# Reading an Acidic Helical Surface: A Minibinder Against a PE Domain-Containing Protein

The surface at issue is a short, mostly helical patch on a PE domain-containing protein from *Kribbella*; the sequence shown may be one domain of it. The binder covers the target's N-terminal segment and a second helix rich in acidic side chains, with a tyrosine near that helix's end. Negative charge dominates, broken by a few greasy spots. Every structure and every binding effect described here is computed, and none has been measured.

Target sequence: MNDEDLNIDWAVLDVEGVAQVIERAARSISKNEKYRHAVEIEDLEQDARILVATKEDLQECAYGDELGLLHHRLVQDLKDQYKTKAKHADKLTSYDVLLEKAGVE

Starting minibinder, 70 residues: SPEYTPDDLVRIAERRFKRHDVSEEDREIMYERLREFLRENPGGLDAAAVARFRAMLARFLKEVREAAAQ

The two are predicted to dock like this:
């Protein structure tokens, strides 16, 4: 099995408390005024699951019973991921508004 | 996906050793725990077994970190 596949661990999502951390982290981002227009809560939850299942440092927090640290790191990783998406969403929103004013869909 | 191999567990552990700069002495301790784990799981390594291995490895790395902080 290659190194990238070895880093994928879906079983981590069944570790006690991890699902709740994922939900809280996603909710924290969805309520943040900076990011709430860039992403839907369901997408945040799925992205959070993927991050935990694929990131070594997050998996270590989960398996090491460091759920507070998991939450903190997960929120930071989600913010970093959506900083780029927030920039692109702002650009697209401006273009969409311009098209609507011009009567083009 | 196929079951994991013992070499897959070695590679998982070695990636963590590099990331945490684990000493050769401590690596030898973990390799011995890996050998014991393999003896306890002779029927194969499914995802559940590997999750138990990852938990053991995470606890070991926490012990190493805490010992270094003293």

The binder meets this surface with its first and third helices. From helix 1, R11 reaches the target's M1 and D3, I12 and D8 rest against the target's L6, and R15, R16, R19 and H20 face the target's acidic residues E56, D57 and E60. From helix 3, R54 pairs with the target's D9, A51, A55 and A58 lie against its Y63, and R65 pairs with its E66. Y4, in the binder's leading loop, covers the target's M1 and L6. Each variant below is compared with the current lead, the best design so far.

## The target's acidic helix and the arginines facing it

Now, when it comes to R16S + R54Y, binding to the target is predicted to get much worse. In the lead, the binder's R16 forms salt bridges with the target's E56 and E60 and a hydrogen bond with Q59, while R54 pairs with D9, hydrogen-bonds to the backbone of L6 and lies against Y63. The model finds no reliable placement for the variant, so its new contacts cannot be read. Two positive charges leave an acidic surface together, which may be the trouble, though the pair cannot be untangled here. The lead stands.

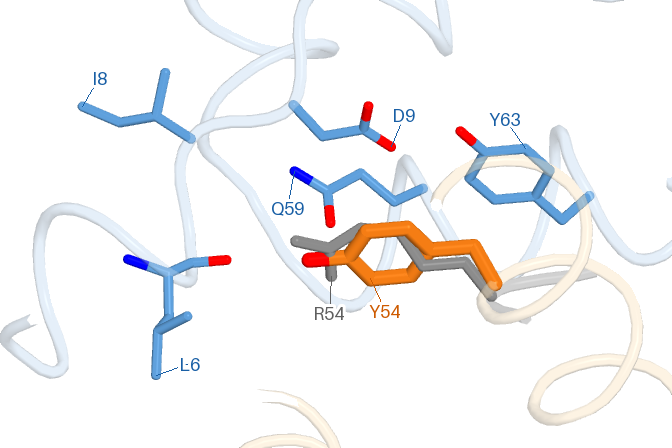
R54Y laid over the lead's pose, with the old side chain gray, the new one orange and the target's L6, I8, D9, Q59 and Y63 blue. Each close-up shows one of several predicted models, with close polar atoms joined by dashes; the text counts only contacts that most of the models share.

Tried P2L; binding to the target holds about steady, per model. Position 2 lies in the binder's leading loop, where proline only grazes the target's M1. Leucine makes fuller contact with that methionine, as a larger greasy side chain can, but the extra contact brings no clear predicted benefit. The lead keeps P2.

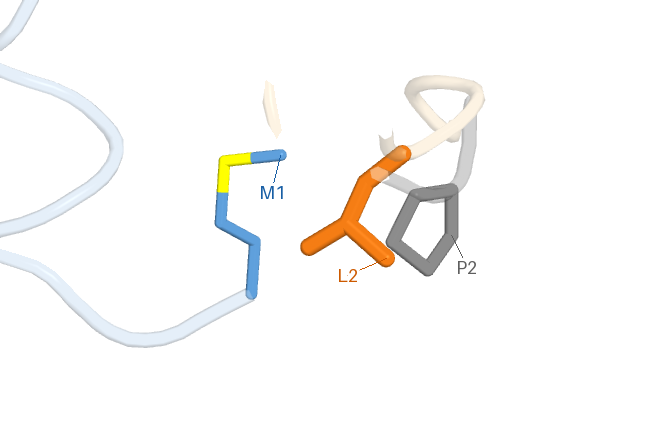
P2L beside the target's M1.

The outcome of R16S for engagement of the target is a predicted improvement. The substitution trades the arginine's salt bridges with the target's E56 and E60, and its hydrogen bond to Q59, for a single serine hydrogen bond to E60. Elsewhere, the binder's R54 picks up a salt bridge with E56 and a hydrogen bond to Q59, and K62 hydrogen-bonds to the backbone of G64; R15 and R19 each give up some packing. Perhaps the smaller serine leaves these acidic residues freer for R54. Since R16S does well alone, the earlier double variant's predicted loss must involve R54Y, by itself or in combination. S16 joins the lead.

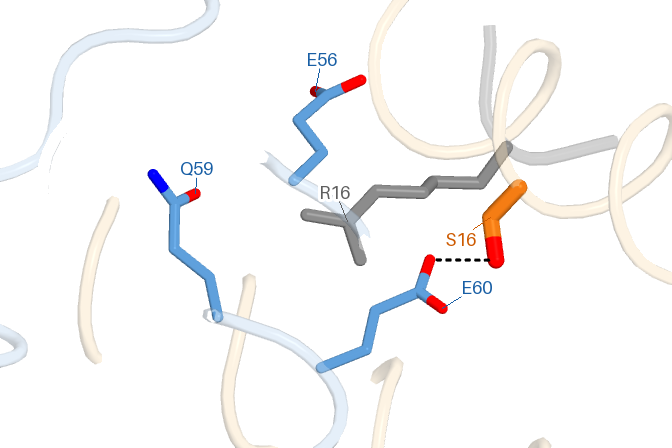
R16S beside the target's E56, Q59 and E60.

## The target's N-terminal segment and Y63

Now, when it comes to I12V + L61F + K62N, binding to the target is predicted to get much worse. In helix 1, I12 rests on the target's L6; in helix 3, L61 grazes E60 and K62 hydrogen-bonds to the backbone of G64. No trustworthy pose emerges for the variant. K62N removes a positive charge near acidic residues, a plausible contributor, but the three substitutions are not separated. The lead is unchanged.

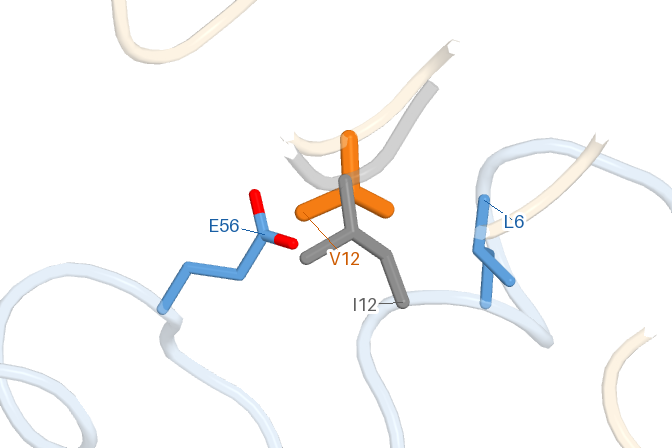
I12V laid over the lead's pose, with the target's L6 and E56.

Tried D8G + R11K; binding to the target drops sharply, per model. Both positions are in helix 1. D8 lies against the target's L6, while R11 does three jobs at once: a hydrogen bond to the backbone of M1, a salt bridge with D3 and packing on L6. The variant has no dependable predicted placement. Glycine has no side chain to offer L6, which may matter; lysine does keep the positive charge at position 11, so charge alone would not explain a failure there. The lead stays.

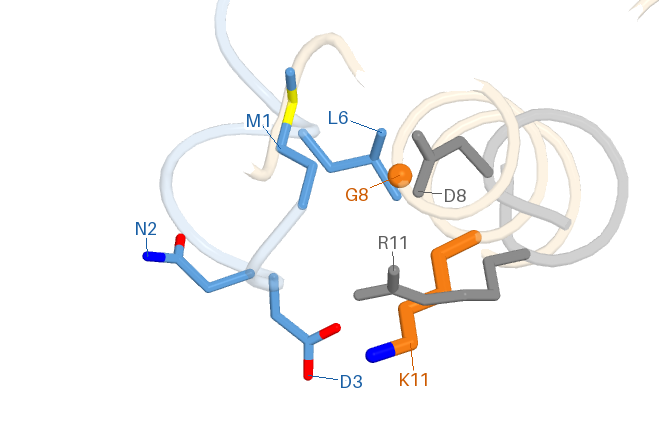
R11K and D8G laid over the lead's pose, with the target's M1, N2, D3 and L6.

The outcome of P2L + Y31R + A55I for engagement of the target is a predicted improvement. Neither the old nor the new residue at position 31, in helix 2, has a steady contact with the target, and L2 now has none either. A55, in helix 3, already lies against the target's Y63, and isoleucine keeps that contact with a larger greasy side chain, which may help. Around them, the binder's R19 gains packing on E56 and K62 on E66, while Y4 leaves L6, S16 loses its hydrogen bond to E60 and R54 loses its salt bridge with E56. The gain belongs to the set, since no variant isolates A55I. All three substitutions enter the lead.

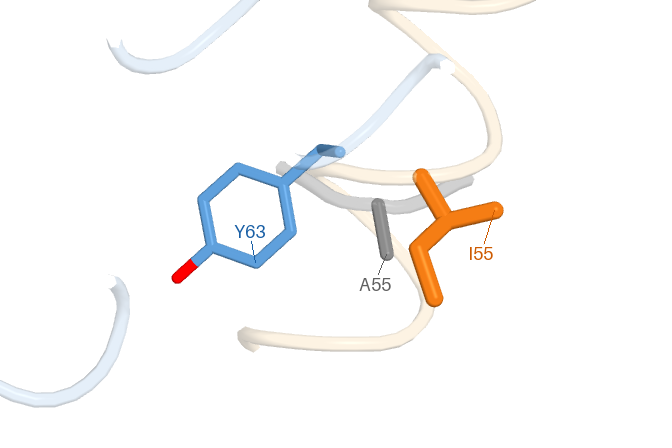
A55I beside the target's Y63.

## Helix 1 along the target's acidic residues

Now, when it comes to D8E + S16G + R19K, binding to the target is predicted to get much worse. In the current lead, the binder's D8 hydrogen-bonds to the backbone of M1 and packs on L6, S16 only brushes E60, and R19 forms salt bridges with both E56 and E60. The variant's pose is too uncertain to interpret. Charge is conserved at positions 8 and 19, so one cautious reading is that side-chain size and shape matter too. None of the three is carried forward.

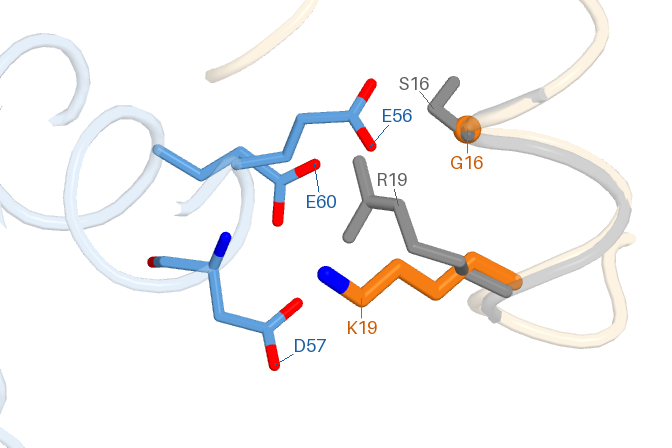
R19K and S16G laid over the lead's pose, with the target's E56, D57 and E60.

Tried D8M + R19N + I55F; binding to the target falls steeply, per model. Methionine cannot keep the charge that D8 presents near the target's M1, asparagine cannot form R19's salt bridges with E56 and E60, and phenylalanine replaces the isoleucine that covers Y63. The model offers no confident arrangement. The loss of charge at two positions is a reasonable suspect, with the share of each unknown. The lead holds.

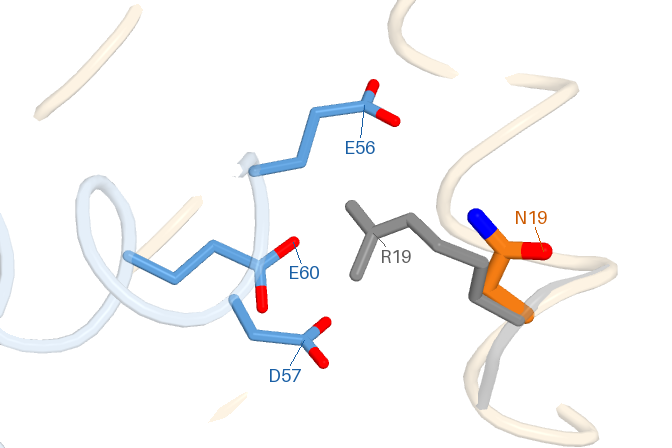
R19N laid over the lead's pose, with the target's E56, D57 and E60.

The outcome of E3Q + R19K + L61V for engagement of the target is a predicted loss. This time the pose can be read. K19 still pairs with the target's E60 and adds D57, but it no longer reaches E56. V61, shorter than leucine, loses its packing on E60, and Q3 loses a marginal touch on M1. The binder's H20 and A58 also come away from E60, while A51 gains contact with Y63. The reduced contact with E56 and E60 may account for the loss, shared among the substitutions in unknown proportion. The lead keeps its residues.

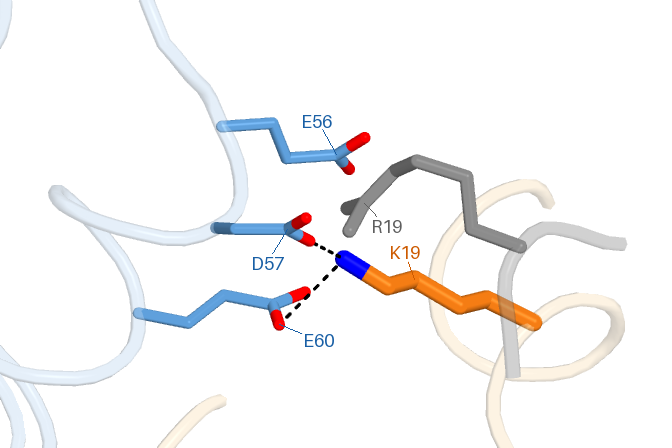
R19K beside the target's E56, D57 and E60.

Now, when it comes to R19E + K62L + R65M, binding to the target is predicted to get much worse. R19 pairs with the target's E56 and E60, K62 packs on E66, and R65 forms a salt bridge with that same E66. The variant settles into no reliable pose. It removes three positive charges and puts a negative one opposite glutamates, so repulsion is a likely contributor. The lead is retained.

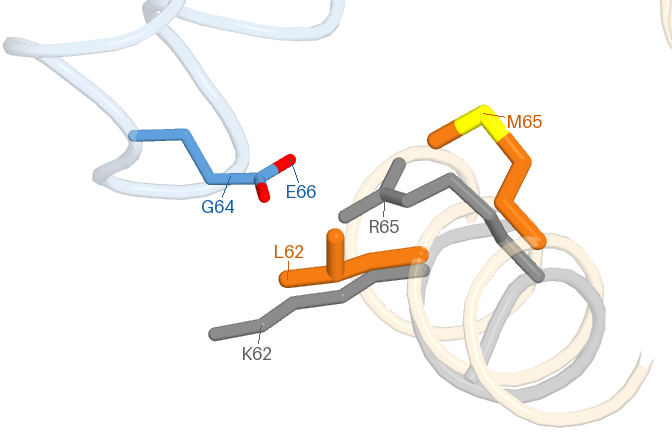
K62L and R65M laid over the lead's pose, with the target's G64 and E66.

Tried Y4L + S16R; binding to the target drops, per model. Leucine at position 4 still packs on the target's M1, and R16 regains salt bridges with E56 and E60. On paper the contacts look richer, so they do not explain the result. The loss may come from Y4L, from S16R or from both, though it agrees with the earlier predicted gain from arginine to serine. The lead keeps Y4 and S16.

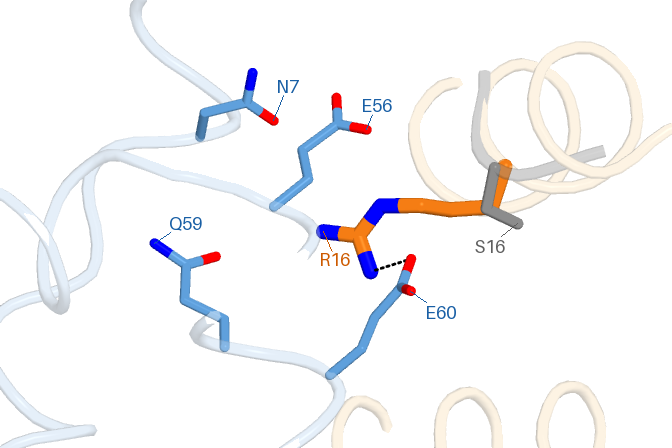
S16R beside the target's N7, E56, Q59 and E60.

## Between the target's N-terminal segment and its acidic helix

The outcome of R15Y for engagement of the target is a large predicted loss. This single substitution sits mid-helix 1, where R15 bridges two parts of the target: it hydrogen-bonds to the backbone of D3 and to N7, packs on L6 and forms a salt bridge with E56. No dependable pose is predicted for the tyrosine. It is polar and aromatic but uncharged, so it cannot replace the salt bridge, a likely part of the cost. R15 remains in the lead.

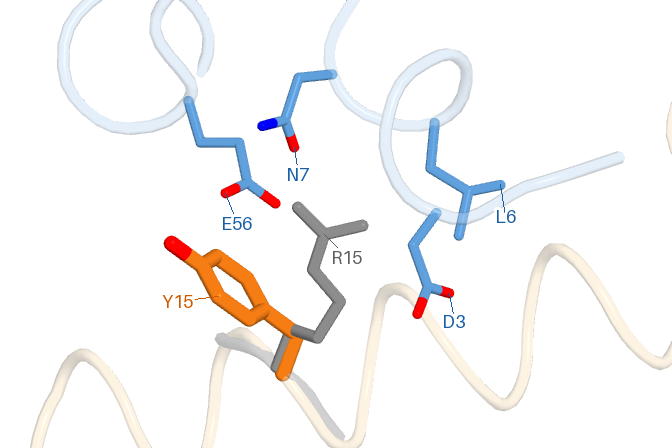
R15Y laid over the lead's pose, with the target's D3, L6, N7 and E56.

Now, when it comes to R11V + R54M, binding to the target is predicted to get much worse. R11 in helix 1 pairs with the target's D3 and hydrogen-bonds to the backbone of M1; R54 in helix 3 pairs with D9 and packs on Y63. The model cannot place the variant with confidence. Valine and methionine are both uncharged, so two salt bridges have no replacement, though either loss might dominate. Both arginines stay.

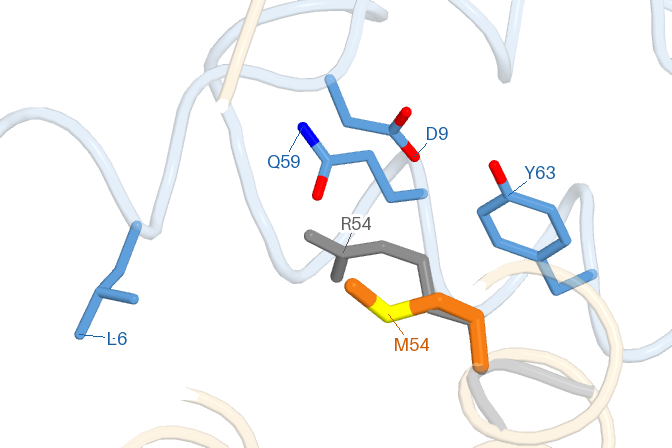
R54M laid over the lead's pose, with the target's L6, D9, Q59 and Y63.

Tried D8Q + K62I; binding to the target declines sharply, per model. The binder's D8 hydrogen-bonds to the backbone of M1 and packs on L6, while K62 lies against E66. With no clear predicted pose, the new contacts are unknown. Glutamine stays polar but drops the negative charge, and isoleucine drops a positive one beside a glutamate; either could contribute. The lead does not move.

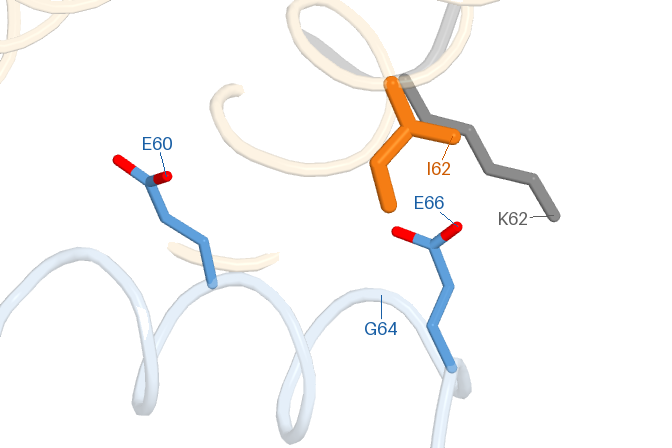
K62I laid over the lead's pose, with the target's E60, G64 and E66.

The outcome of R15Q + R65Y for engagement of the target is a large predicted loss. R15 again gives up its place among the target's D3, L6, N7 and E56, and R65 its salt bridge with E66. The variant yields no pose worth reading. Glutamine can hydrogen-bond but carries no charge, which fits the loss seen with tyrosine at position 15; the part played by R65Y stays open. The lead continues.

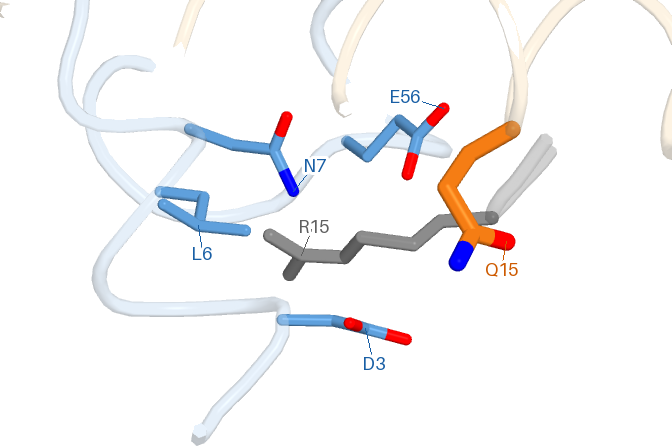
R15Q beside the target's D3, L6, N7 and E56.

Now, when it comes to R19F + H20R, binding to the target is predicted to get much worse. R19 pairs with the target's E56 and E60, and H20 hydrogen-bonds to and packs on E60. No firm placement is predicted. Phenylalanine cannot form the salt bridges of R19, a probable cost that a new arginine next door evidently does not repay. The effect of H20R alone is unknown. The lead keeps both residues.

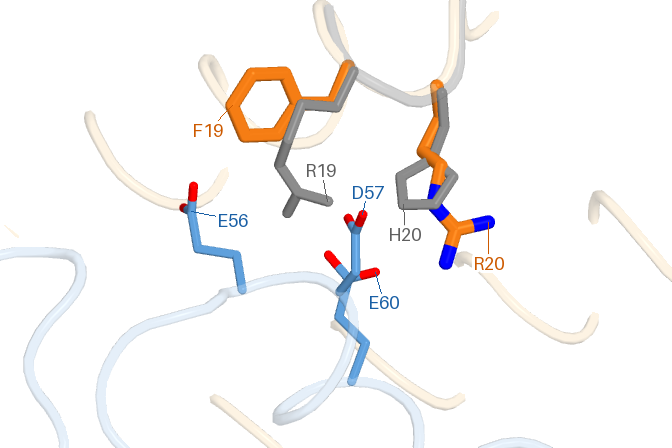
R19F and H20R laid over the lead's pose, with the target's E56, D57 and E60.

## The binder's loops

Tried L2P + P42A; binding to the target rises, per model. L2 has no steady contact, and the returning proline merely skims the target's M1. Position 42, in the loop between helices 2 and 3, touches nothing on the target before or after. The contacts do not explain the gain, and the two substitutions are not separated. Both enter the lead.

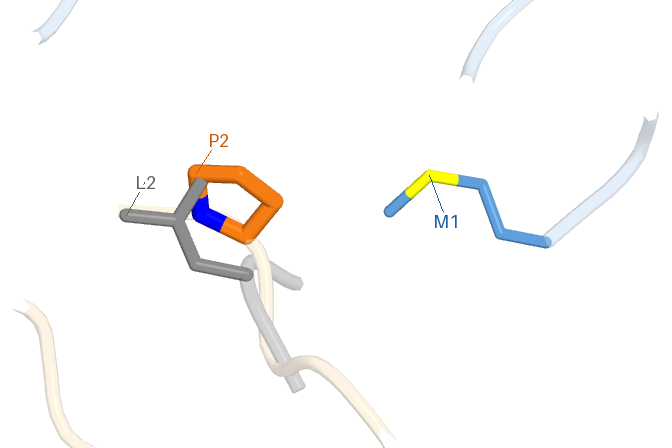
L2P beside the target's M1.

This last lead is the best design overall, and it is predicted to bind far better than the starting one. It differs from the start by R16S, Y31R, P42A and A55I.

Final design: SPEYTPDDLVRIAERSFKRHDVSEEDREIMRERLREFLRENAGGLDAAAVARFRIMLARFLKEVREAAAQ

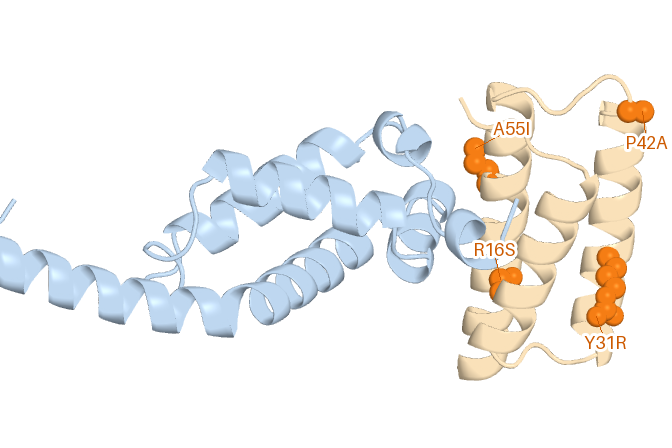
The whole final complex, with the target pale blue, the binder pale orange and the side chains that differ from the start as orange spheres.

## What this target wants from a binder

The predictions favor a binder whose helix 1 carries well-placed positive charge. The clearest case is R15, which links the target's D3, L6, N7 and E56: tyrosine alone brings a large predicted loss, and glutamine fares as badly in company. At R19, facing E56 and E60, every variant tried does worse. Even lysine, which keeps the charge, appears only in losing combinations, so arginine is the safer choice. R11, beside M1 and D3, points the same way, again only from paired substitutions.

Charge is not wanted everywhere, however. At position 16, serine alone improves on arginine despite making fewer salt bridges, and the return to arginine accompanies a loss. At D8, near M1 and L6, a small acidic side chain is favored, since glycine, glutamate, methionine and glutamine all sit in failing combinations.

On helix 3, R54 suits D9 and Y63, and its replacement by tyrosine is implicated in a large loss. K62 and R65 suit the acidic E66, though their separate worth is untested. Against Y63, isoleucine at position 55 belongs to an improved set, while phenylalanine belongs to a failed one.

What to avoid, on these predictions, is stripping positive charge from R15, R19 or R54, placing negative charge opposite the target's glutamates, or judging a variant by its tally of salt bridges. Positions 31 and 42, which have no steady contact with the target, tolerate change within improved sets, but why they might help remains open.